Student: The target is Trafficking protein particle complex subunit 2-like protein, from Viridiplantae.

Target sequence: MIVCVGVVGQANNPLFIQSYTEGDDALKFHHVVHCALDVIEEKATPKKGGTGYNETYLGLLYPTEDYKVYGYVSNTRVKFIMVSDDLDAKEADVRGFFKRFHAAYVDAALNPFHVPGKRLASPTFAARVNGIVNGFGKSTA

Starting minibinder sequence: SKKLKEYTRKKRRILRRRFSYYPNFILYQAEEIAEEVKDPEEQRREIIKVIRFKIKMYKQDVKEIKKEIEEFRRRHQ

A model of the two together, with the target as the first chain:
């Protein structure tokens, strides 16, 4: 299952972090999102021939015994992190998750009440993300 | 060994980047706590818990990176 997700802005400021665990594990996974940023910076190299970033699924950022950390970077340099305790998760499911997660962020970022670059405190956004998380890995057909 | 120096430099760069992100992540969690926890004393306790946890994790990251560098050195002796 997905245990934590994160959205980090262009200035490396967290915009949204949600743990789906309780107690000390929530603090741990929040920190896992924090640590993922430097791995993302190493993997998300801009094209030499261009001035912009490509939208990029980065895949597995680093291995652990108990969970896997995945990354995705939008063409606007917003970083998306997903932490899963399912060590056998299919890559197609992870790619589909980031596609839906990014779409949810885009919709929330277009909301006229949202201040660009600020924390995403919208209950509607959080609920949509919860739905995407709860649906993860249940059906590939 | 040139490989060891390059590996050490890479690992130290990772550690410095993680350290640079601490203020924004602590602030995010403090803002989250301030919105969810209204009792000032409980709010203060929860924020201190986050700060103590981040310090513990940084110390642990330093230890782990030192171990990785030493293990790399042993493999390339």
């Amino acid at each position: 299952m997905i245990v934590c997700v994160g959205v980090v802005g262009q200035a490396n400021n967290p915009l949204f972090i949600q743990s789906y665990t309780e107690g000390d594990d929530a603090l741990k996974f929040h920190h896992v999102v924090h640590c993922a940023l430097d791995v993302i910076e190493e993997k998300a190299t801009p094209k030499k021939g261009g001035t912009g970033y490509n939208e990029t699924y980065l895949g597995l950022l680093y291995p652990t015994e108990d969970y896997k950390v995945y990354g995705y970077v939008s063409n606007t340099r917003v970083k998306f992190i997903m932490v899963s305790d399912d060590l056998d998760a299919k890559e197609a499911d992870v790619r589909g998750f980031f596609k839906r997660f990014h779409a949810a962020y885009v919709d929330a970022a277009l909301n006229p009440f949202h201040v660009p670059g600020k924390r995403l405190a919208s209950p509607t956004f959080a609920a949509r993300v919860n739905g995407i998380v709860n649906g993860f890995g249940k059906s590939t057909a | 060994s040139k490989k060891l120096k390059e590996y050490t430099r890479k690992k130290r760069r990772i550690l410095r980047r993680r350290f640079s992100y601490y203020p924004n992540f602590i602030l995010y969690q403090a803002e989250e706590i301030a919105e969810e926890v209204k009792d000032p004393e409980e709010q203060r306790r929860e924020i201190i818990k986050v700060i103590r946890f981040k310090i513990k994790m940084y110390k642990q990251d330093v230890k782990e990176i030192k171990k990785e560098i030493e293990e790399f050195r042993r493999r390339h002796q």

Every structure and binding outcome here is computed, not measured.

What happens with the binder mutation F25H?

Tutor: Phe25, on the binder's first helix, rests against the target's Pro14, Ile17, Val33, His34 and Leu37. The mutation is predicted to be harmless but brings no gain, so the starting design remains our baseline. Histidine keeps only Pro14 and His34, and binder Arg13 loses its salt bridge to target Glu42. A flat aromatic ring may be enough to preserve the fit.

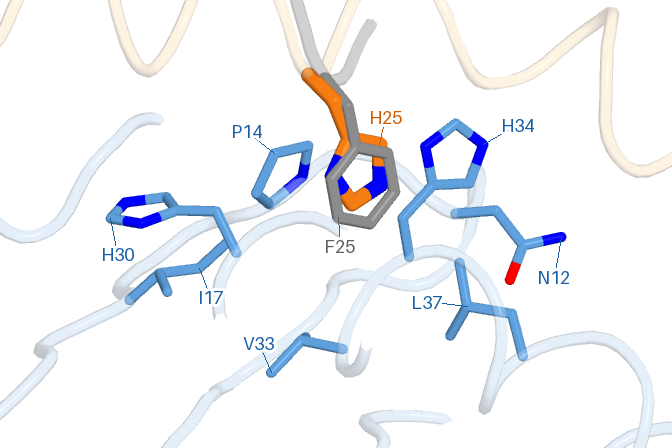
F25H, with the old side chain in gray, the new one in orange and target residues, including Pro14, Ile17 and His34, in blue. The close-ups each come from a single predicted structure, whose polar contacts are dashed; the description keeps to bonds found in a majority of the models.

Student: How about Y21D, a turn earlier on that helix?

Tutor: Tyr21 lies against the target's Asn12, His34, Leu37 and Asp38. This design ranks higher and becomes the baseline. Aspartate still touches Asn12 and His34 and adds a hydrogen bond to Asn12, while target Glu42 now pairs with binder Lys10 instead of Arg13 and Arg17. The new bond may help, or a smaller side chain may simply fit better.

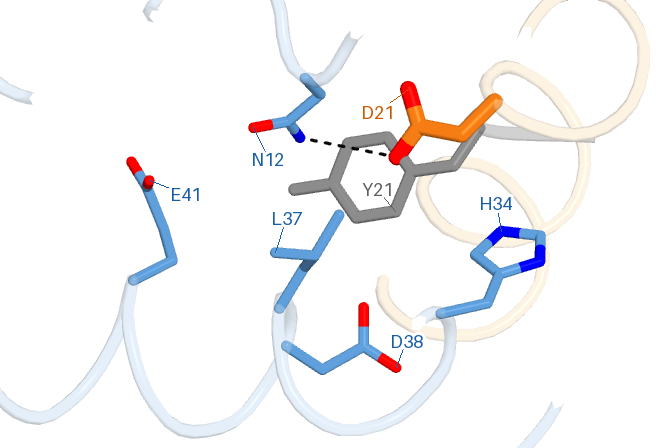
Y21D beside target Asn12, His34, Leu37, Asp38 and Glu41.

Student: What does R18L do?

Tutor: Binder Arg18 forms a salt bridge with target Asp38, touches His34 and Cys35, and has a backbone hydrogen bond to His34. The design ranks far lower, so arginine stays. Leucine retains everything except the salt bridge, which suggests that pairing a positive charge with Asp38 matters a great deal.

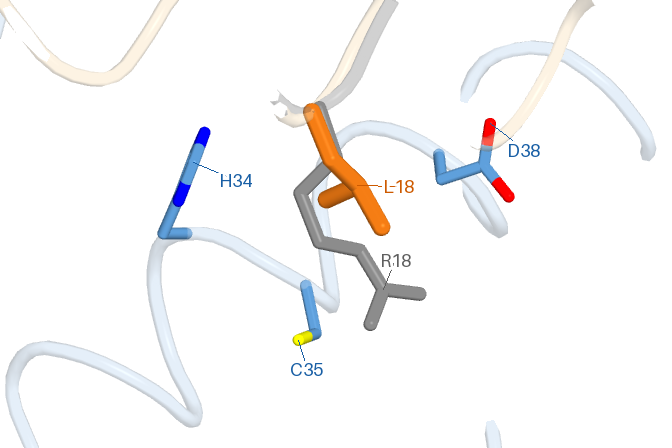
R18L with target His34, Cys35 and Asp38.

Student: Suppose D21L, E32I and K49R come together?

Tutor: Binder Asp21 hydrogen-bonds to target Asn12, and Glu32 only grazes the target's Ile17, His30 and Arg119. Lys49, on the binder's second helix, touches target Leu27. The combination outperforms the baseline in silico, and all three mutations carry forward.

Leu21 sits against target Asn12 and His34, Ile32 leans on Arg119, and Arg49 keeps Leu27 while adding a salt bridge to target Asp24. Elsewhere, binder Asn24 hydrogen-bonds to the backbone of Asn12, and binder Glu31 pairs with Arg119. Nonpolar contact and added polar bonds could both contribute, but no single mutation can take the credit.

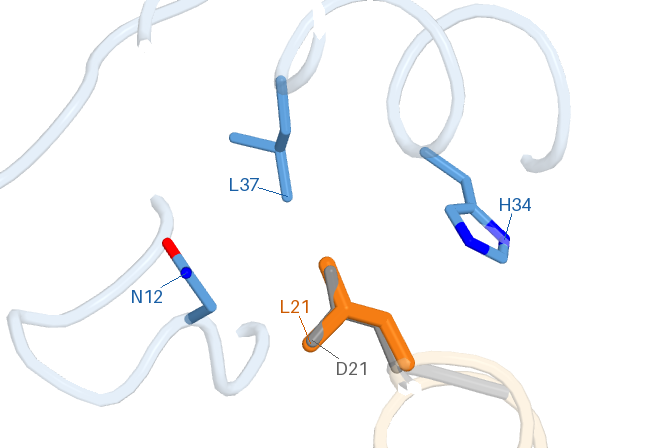
D21L near target Asn12, His34 and Leu37.

Student: And F25L on this baseline?

Tutor: Binder Phe25 still covers the target's mostly nonpolar patch of Pro14, Ile17, Val33, His34 and Leu37. Leucine is predicted to be very harmful and is not kept. It reaches only Pro14 and His34, and binder Lys54 loses its hydrogen bonds to target His31 and His34. Histidine had the same reduced reach without a penalty, so ring shape may matter more than greasiness, although that comparison used an earlier baseline.

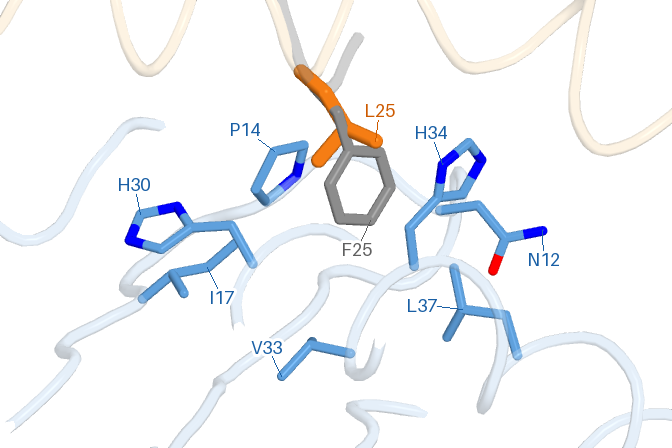
F25L among target Pro14, Ile17, Val33, His34 and Leu37.

Student: How does R18M fare?

Tutor: It replaces the binder arginine that pairs with target Asp38 and lies along His34 and Cys35. The design ranks lower and is set aside. Methionine keeps the Cys35 contact and the backbone bond to His34. It is long and flexible like arginine but uncharged, so the missing salt bridge is again the likely cost.

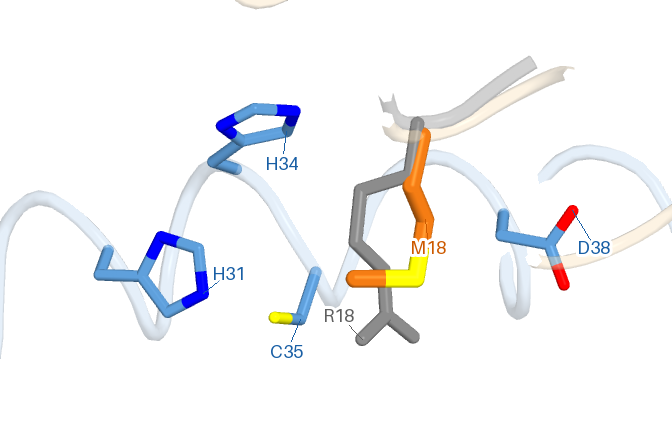
R18M alongside target His31, His34, Cys35 and Asp38.

Student: What about Y28F, E31L and F53Y in one design?

Tutor: Binder Tyr28 contacts the target's Pro14, Phe16, Ile17 and Arg119 and hydrogen-bonds to the Ile17 backbone. Binder Glu31 pairs with Arg119, and Phe53 rests on target Leu27 and Lys28. This design underperforms in silico, leaving the baseline unchanged.

Phe28 keeps the ring contacts and adds target Leu15, but has no hydroxyl for the hydrogen bond. Leu31 makes no lasting contact, while Tyr53 touches the same residues as before. The lost polar bonds are plausible causes, though the mutations' effects cannot be separated.

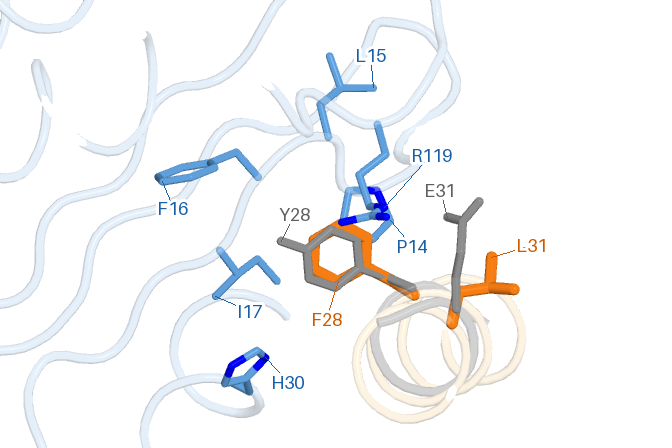
Y28F and E31L with target Pro14, Leu15, Phe16, Ile17 and Arg119.

Student: Where does F25I rank?

Tutor: Here the binder gives up the ring spanning target Pro14, Ile17, Val33, His34 and Leu37. The design ranks far lower, so Phe25 stays. Isoleucine holds on to just Pro14 and His34, and binder Ile14 loses touch with target Asp38. As with leucine, a branched aliphatic side chain seems a poor substitute for a flat ring.

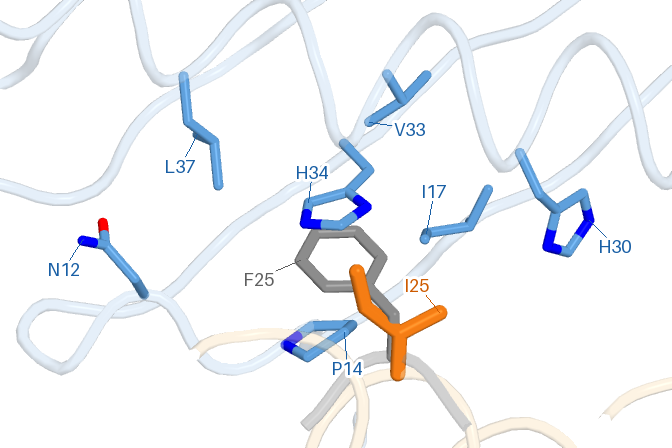
F25I facing target Pro14, Ile17, Val33, His34 and Leu37.

Student: What if F25R is combined with Q29A and R49K?

Tutor: Binder Phe25 occupies that same patch, Gln29 touches target His30, and Arg49 meets target Asp24 and Leu27. Together the mutations are predicted to be very harmful, and none is kept. The binder cannot be placed reliably, so its new contacts are unknown. Putting a charge into the nonpolar patch is a reasonable suspect, but the other mutations may contribute.

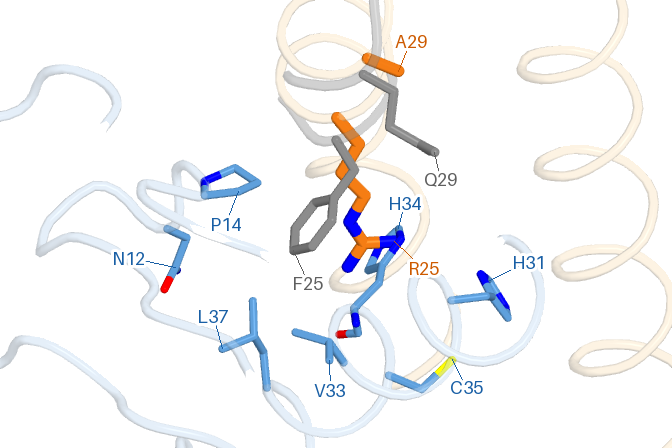
F25R and Q29A, laid onto the baseline's pose, near target Pro14, Val33, His34 and Leu37.

Student: And R18N with L21T and F25Q?

Tutor: In the baseline, binder Arg18 pairs with target Asp38, Leu21 touches target Asn12 and His34, and Phe25 covers the nonpolar patch. This design underperforms by a wide margin in silico and is dropped. Its position on the target is too uncertain to read contacts from. Losing the charge and the ring together probably removes much of the predicted grip, though the blame cannot be divided among the three.

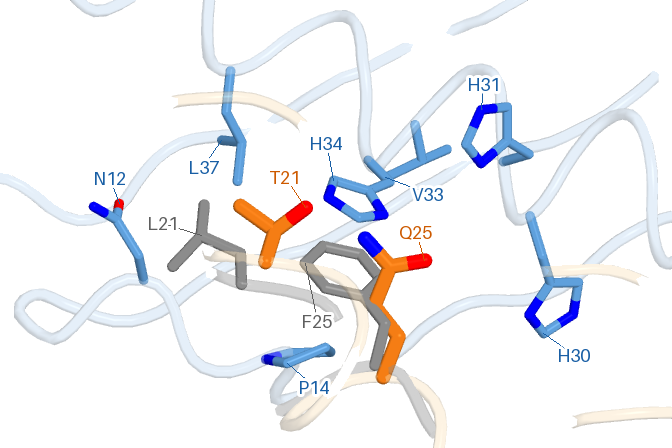
F25Q and L21T, superimposed on the baseline's pose, with target Asn12, Pro14, His34 and Leu37.

Student: Does R16K change anything?

Tutor: Arg16, on the binder's first helix, has no persistent contact with the target. The ranking is about the same, and the baseline stands. Lysine makes no lasting contact either, as one might expect when similar side chains are exchanged away from the interface.

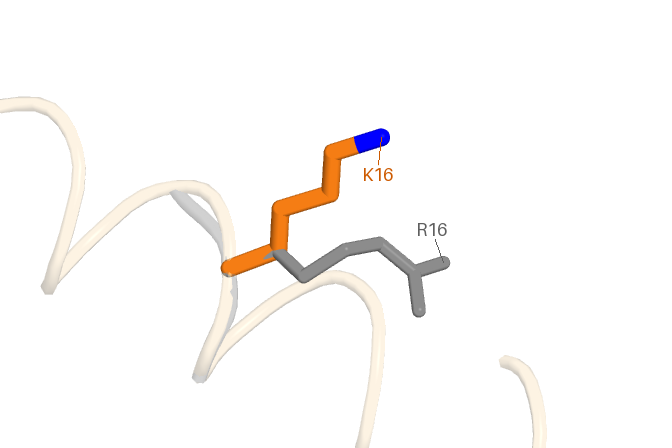
R16K, with no target residue near enough to draw.

Student: What comes of I14K?

Tutor: Binder Ile14 lies against target Asp38. The mutation is predicted to be harmless, with no advantage, and is not adopted. Lysine also touches Asp38 but forms no salt bridge with it. Merely placing a positive charge near this acid appears to be insufficient for a gain.

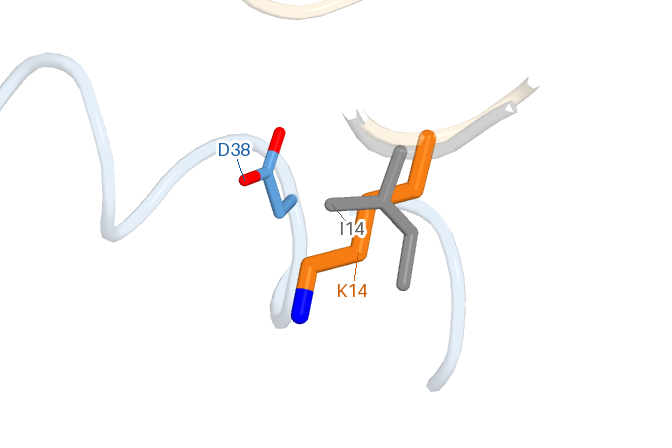
I14K next to target Asp38.

Student: How does R17H compare?

Tutor: Binder Arg17 touches target Glu41. The design ranks about level with the baseline, so arginine remains. Histidine keeps Glu41, reaches target Leu37 and hydrogen-bonds to Asp38. Those added contacts leave the unchanged ranking unexplained.

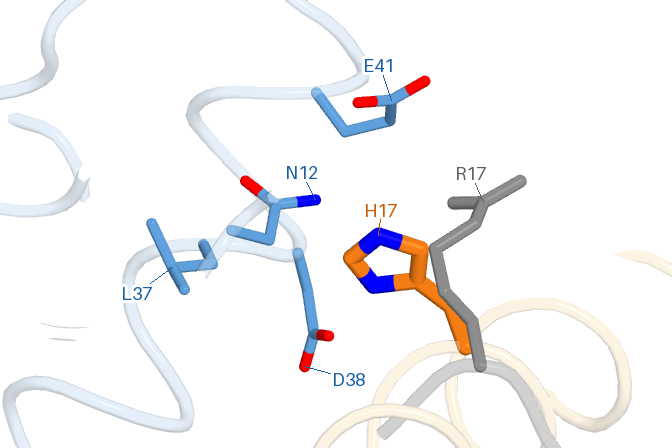
R17H with target Asn12, Leu37, Asp38 and Glu41.

Student: What is the prediction for Y28R?

Tutor: Binder Tyr28 sets its ring against target Pro14, Phe16, Ile17 and Arg119 and bonds to the Ile17 backbone. Arginine ranks far lower and is discarded. No dependable arrangement of the complex emerges. The likely trouble is that it removes the ring and its hydroxyl while bringing a positive charge close to the target's own Arg119.

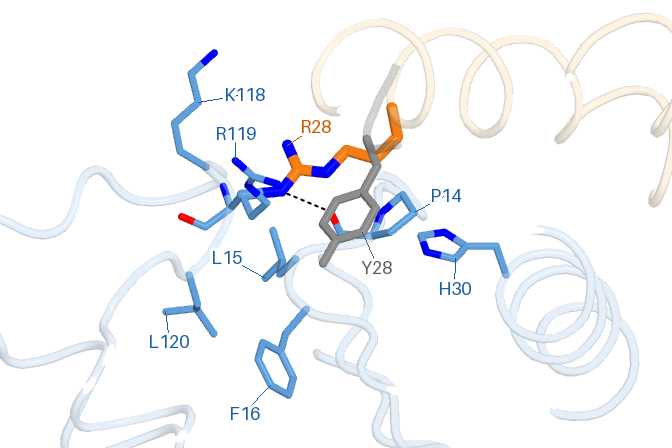
Y28R near target Pro14, Phe16, Lys118 and Arg119.

Student: And Y22M?

Tutor: Binder Tyr22 leans on the target's His31 and His34. The mutation is predicted to be helpful, and this design becomes the baseline. Methionine itself only brushes His34, but other binder residues gain contacts: Arg18 lies against target Asp38, Phe53 reaches target Asp24, and Asp61 meets His31. Removing the bulky ring may let both helices settle more favorably.

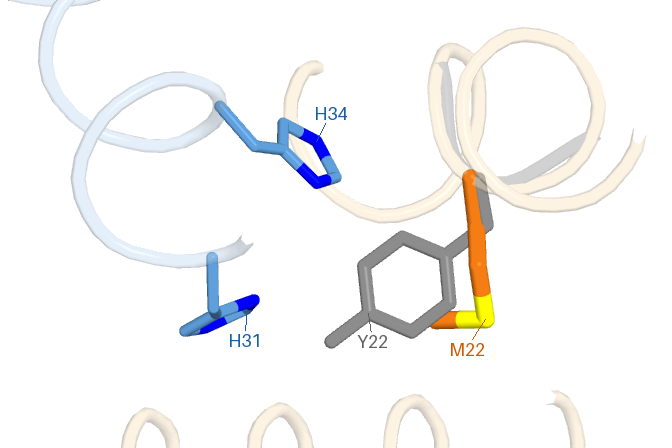
Y22M beside target His31 and His34.

Student: What about M57S?

Tutor: Met57, on the binder's second helix, touches target His31. Serine leaves the ranking essentially unchanged, so Met57 stays. It still touches His31, although binder Asp61 no longer rests against that residue. A long nonpolar side chain seems unnecessary here.

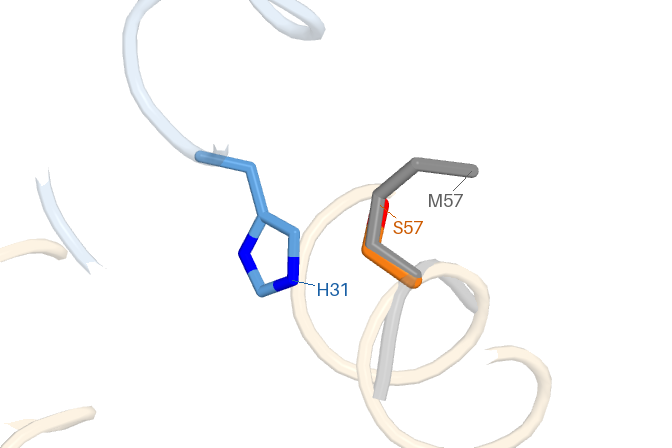
M57S with target His31.

Student: Which design comes out best overall?

Tutor: The one carrying Y21L, Y22M, E32I and K49R relative to the start, which it far outperforms in silico.

Its sequence is: SKKLKEYTRKKRRILRRRFSLMPNFILYQAEIIAEEVKDPEEQRREIIRVIRFKIKMYKQDVKEIKKEIEEFRRRHQ

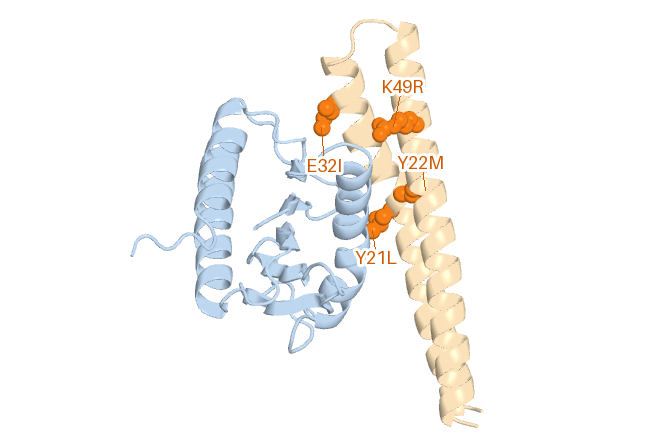
The final complex, with the target in pale blue, the binder in pale orange and side chains that differ from the start as orange spheres.

Student: So what does this target want from a binder?

Tutor: The predictions favor three anchors on the binder's first helix. Position 18 suits arginine, paired with target Asp38. Position 25 suits a flat aromatic ring against target Pro14 and His34, with phenylalanine also reaching Ile17, Val33 and Leu37. Position 28 suits tyrosine, which combines ring contacts with a hydrogen bond to the target's Ile17 backbone.

Between those anchors, they favor side chains less bulky than tyrosine, such as the binder's Leu21 and Met22. The best design also surrounds target Arg119 with Glu31, Ile32 and Glu35, pairs Arg49 with target Asp24, and bonds Lys54 to target His31 and His34, though none of these contributions is isolated. Binder positions 14, 16, 17 and 57 tolerate the substitutions tried.

The predictions argue against uncharged replacements for binder Arg18, branched aliphatic side chains at 25 and arginine at 28. Less certainly, they also disfavor giving up the Tyr28 hydroxyl and the Glu31 charge together.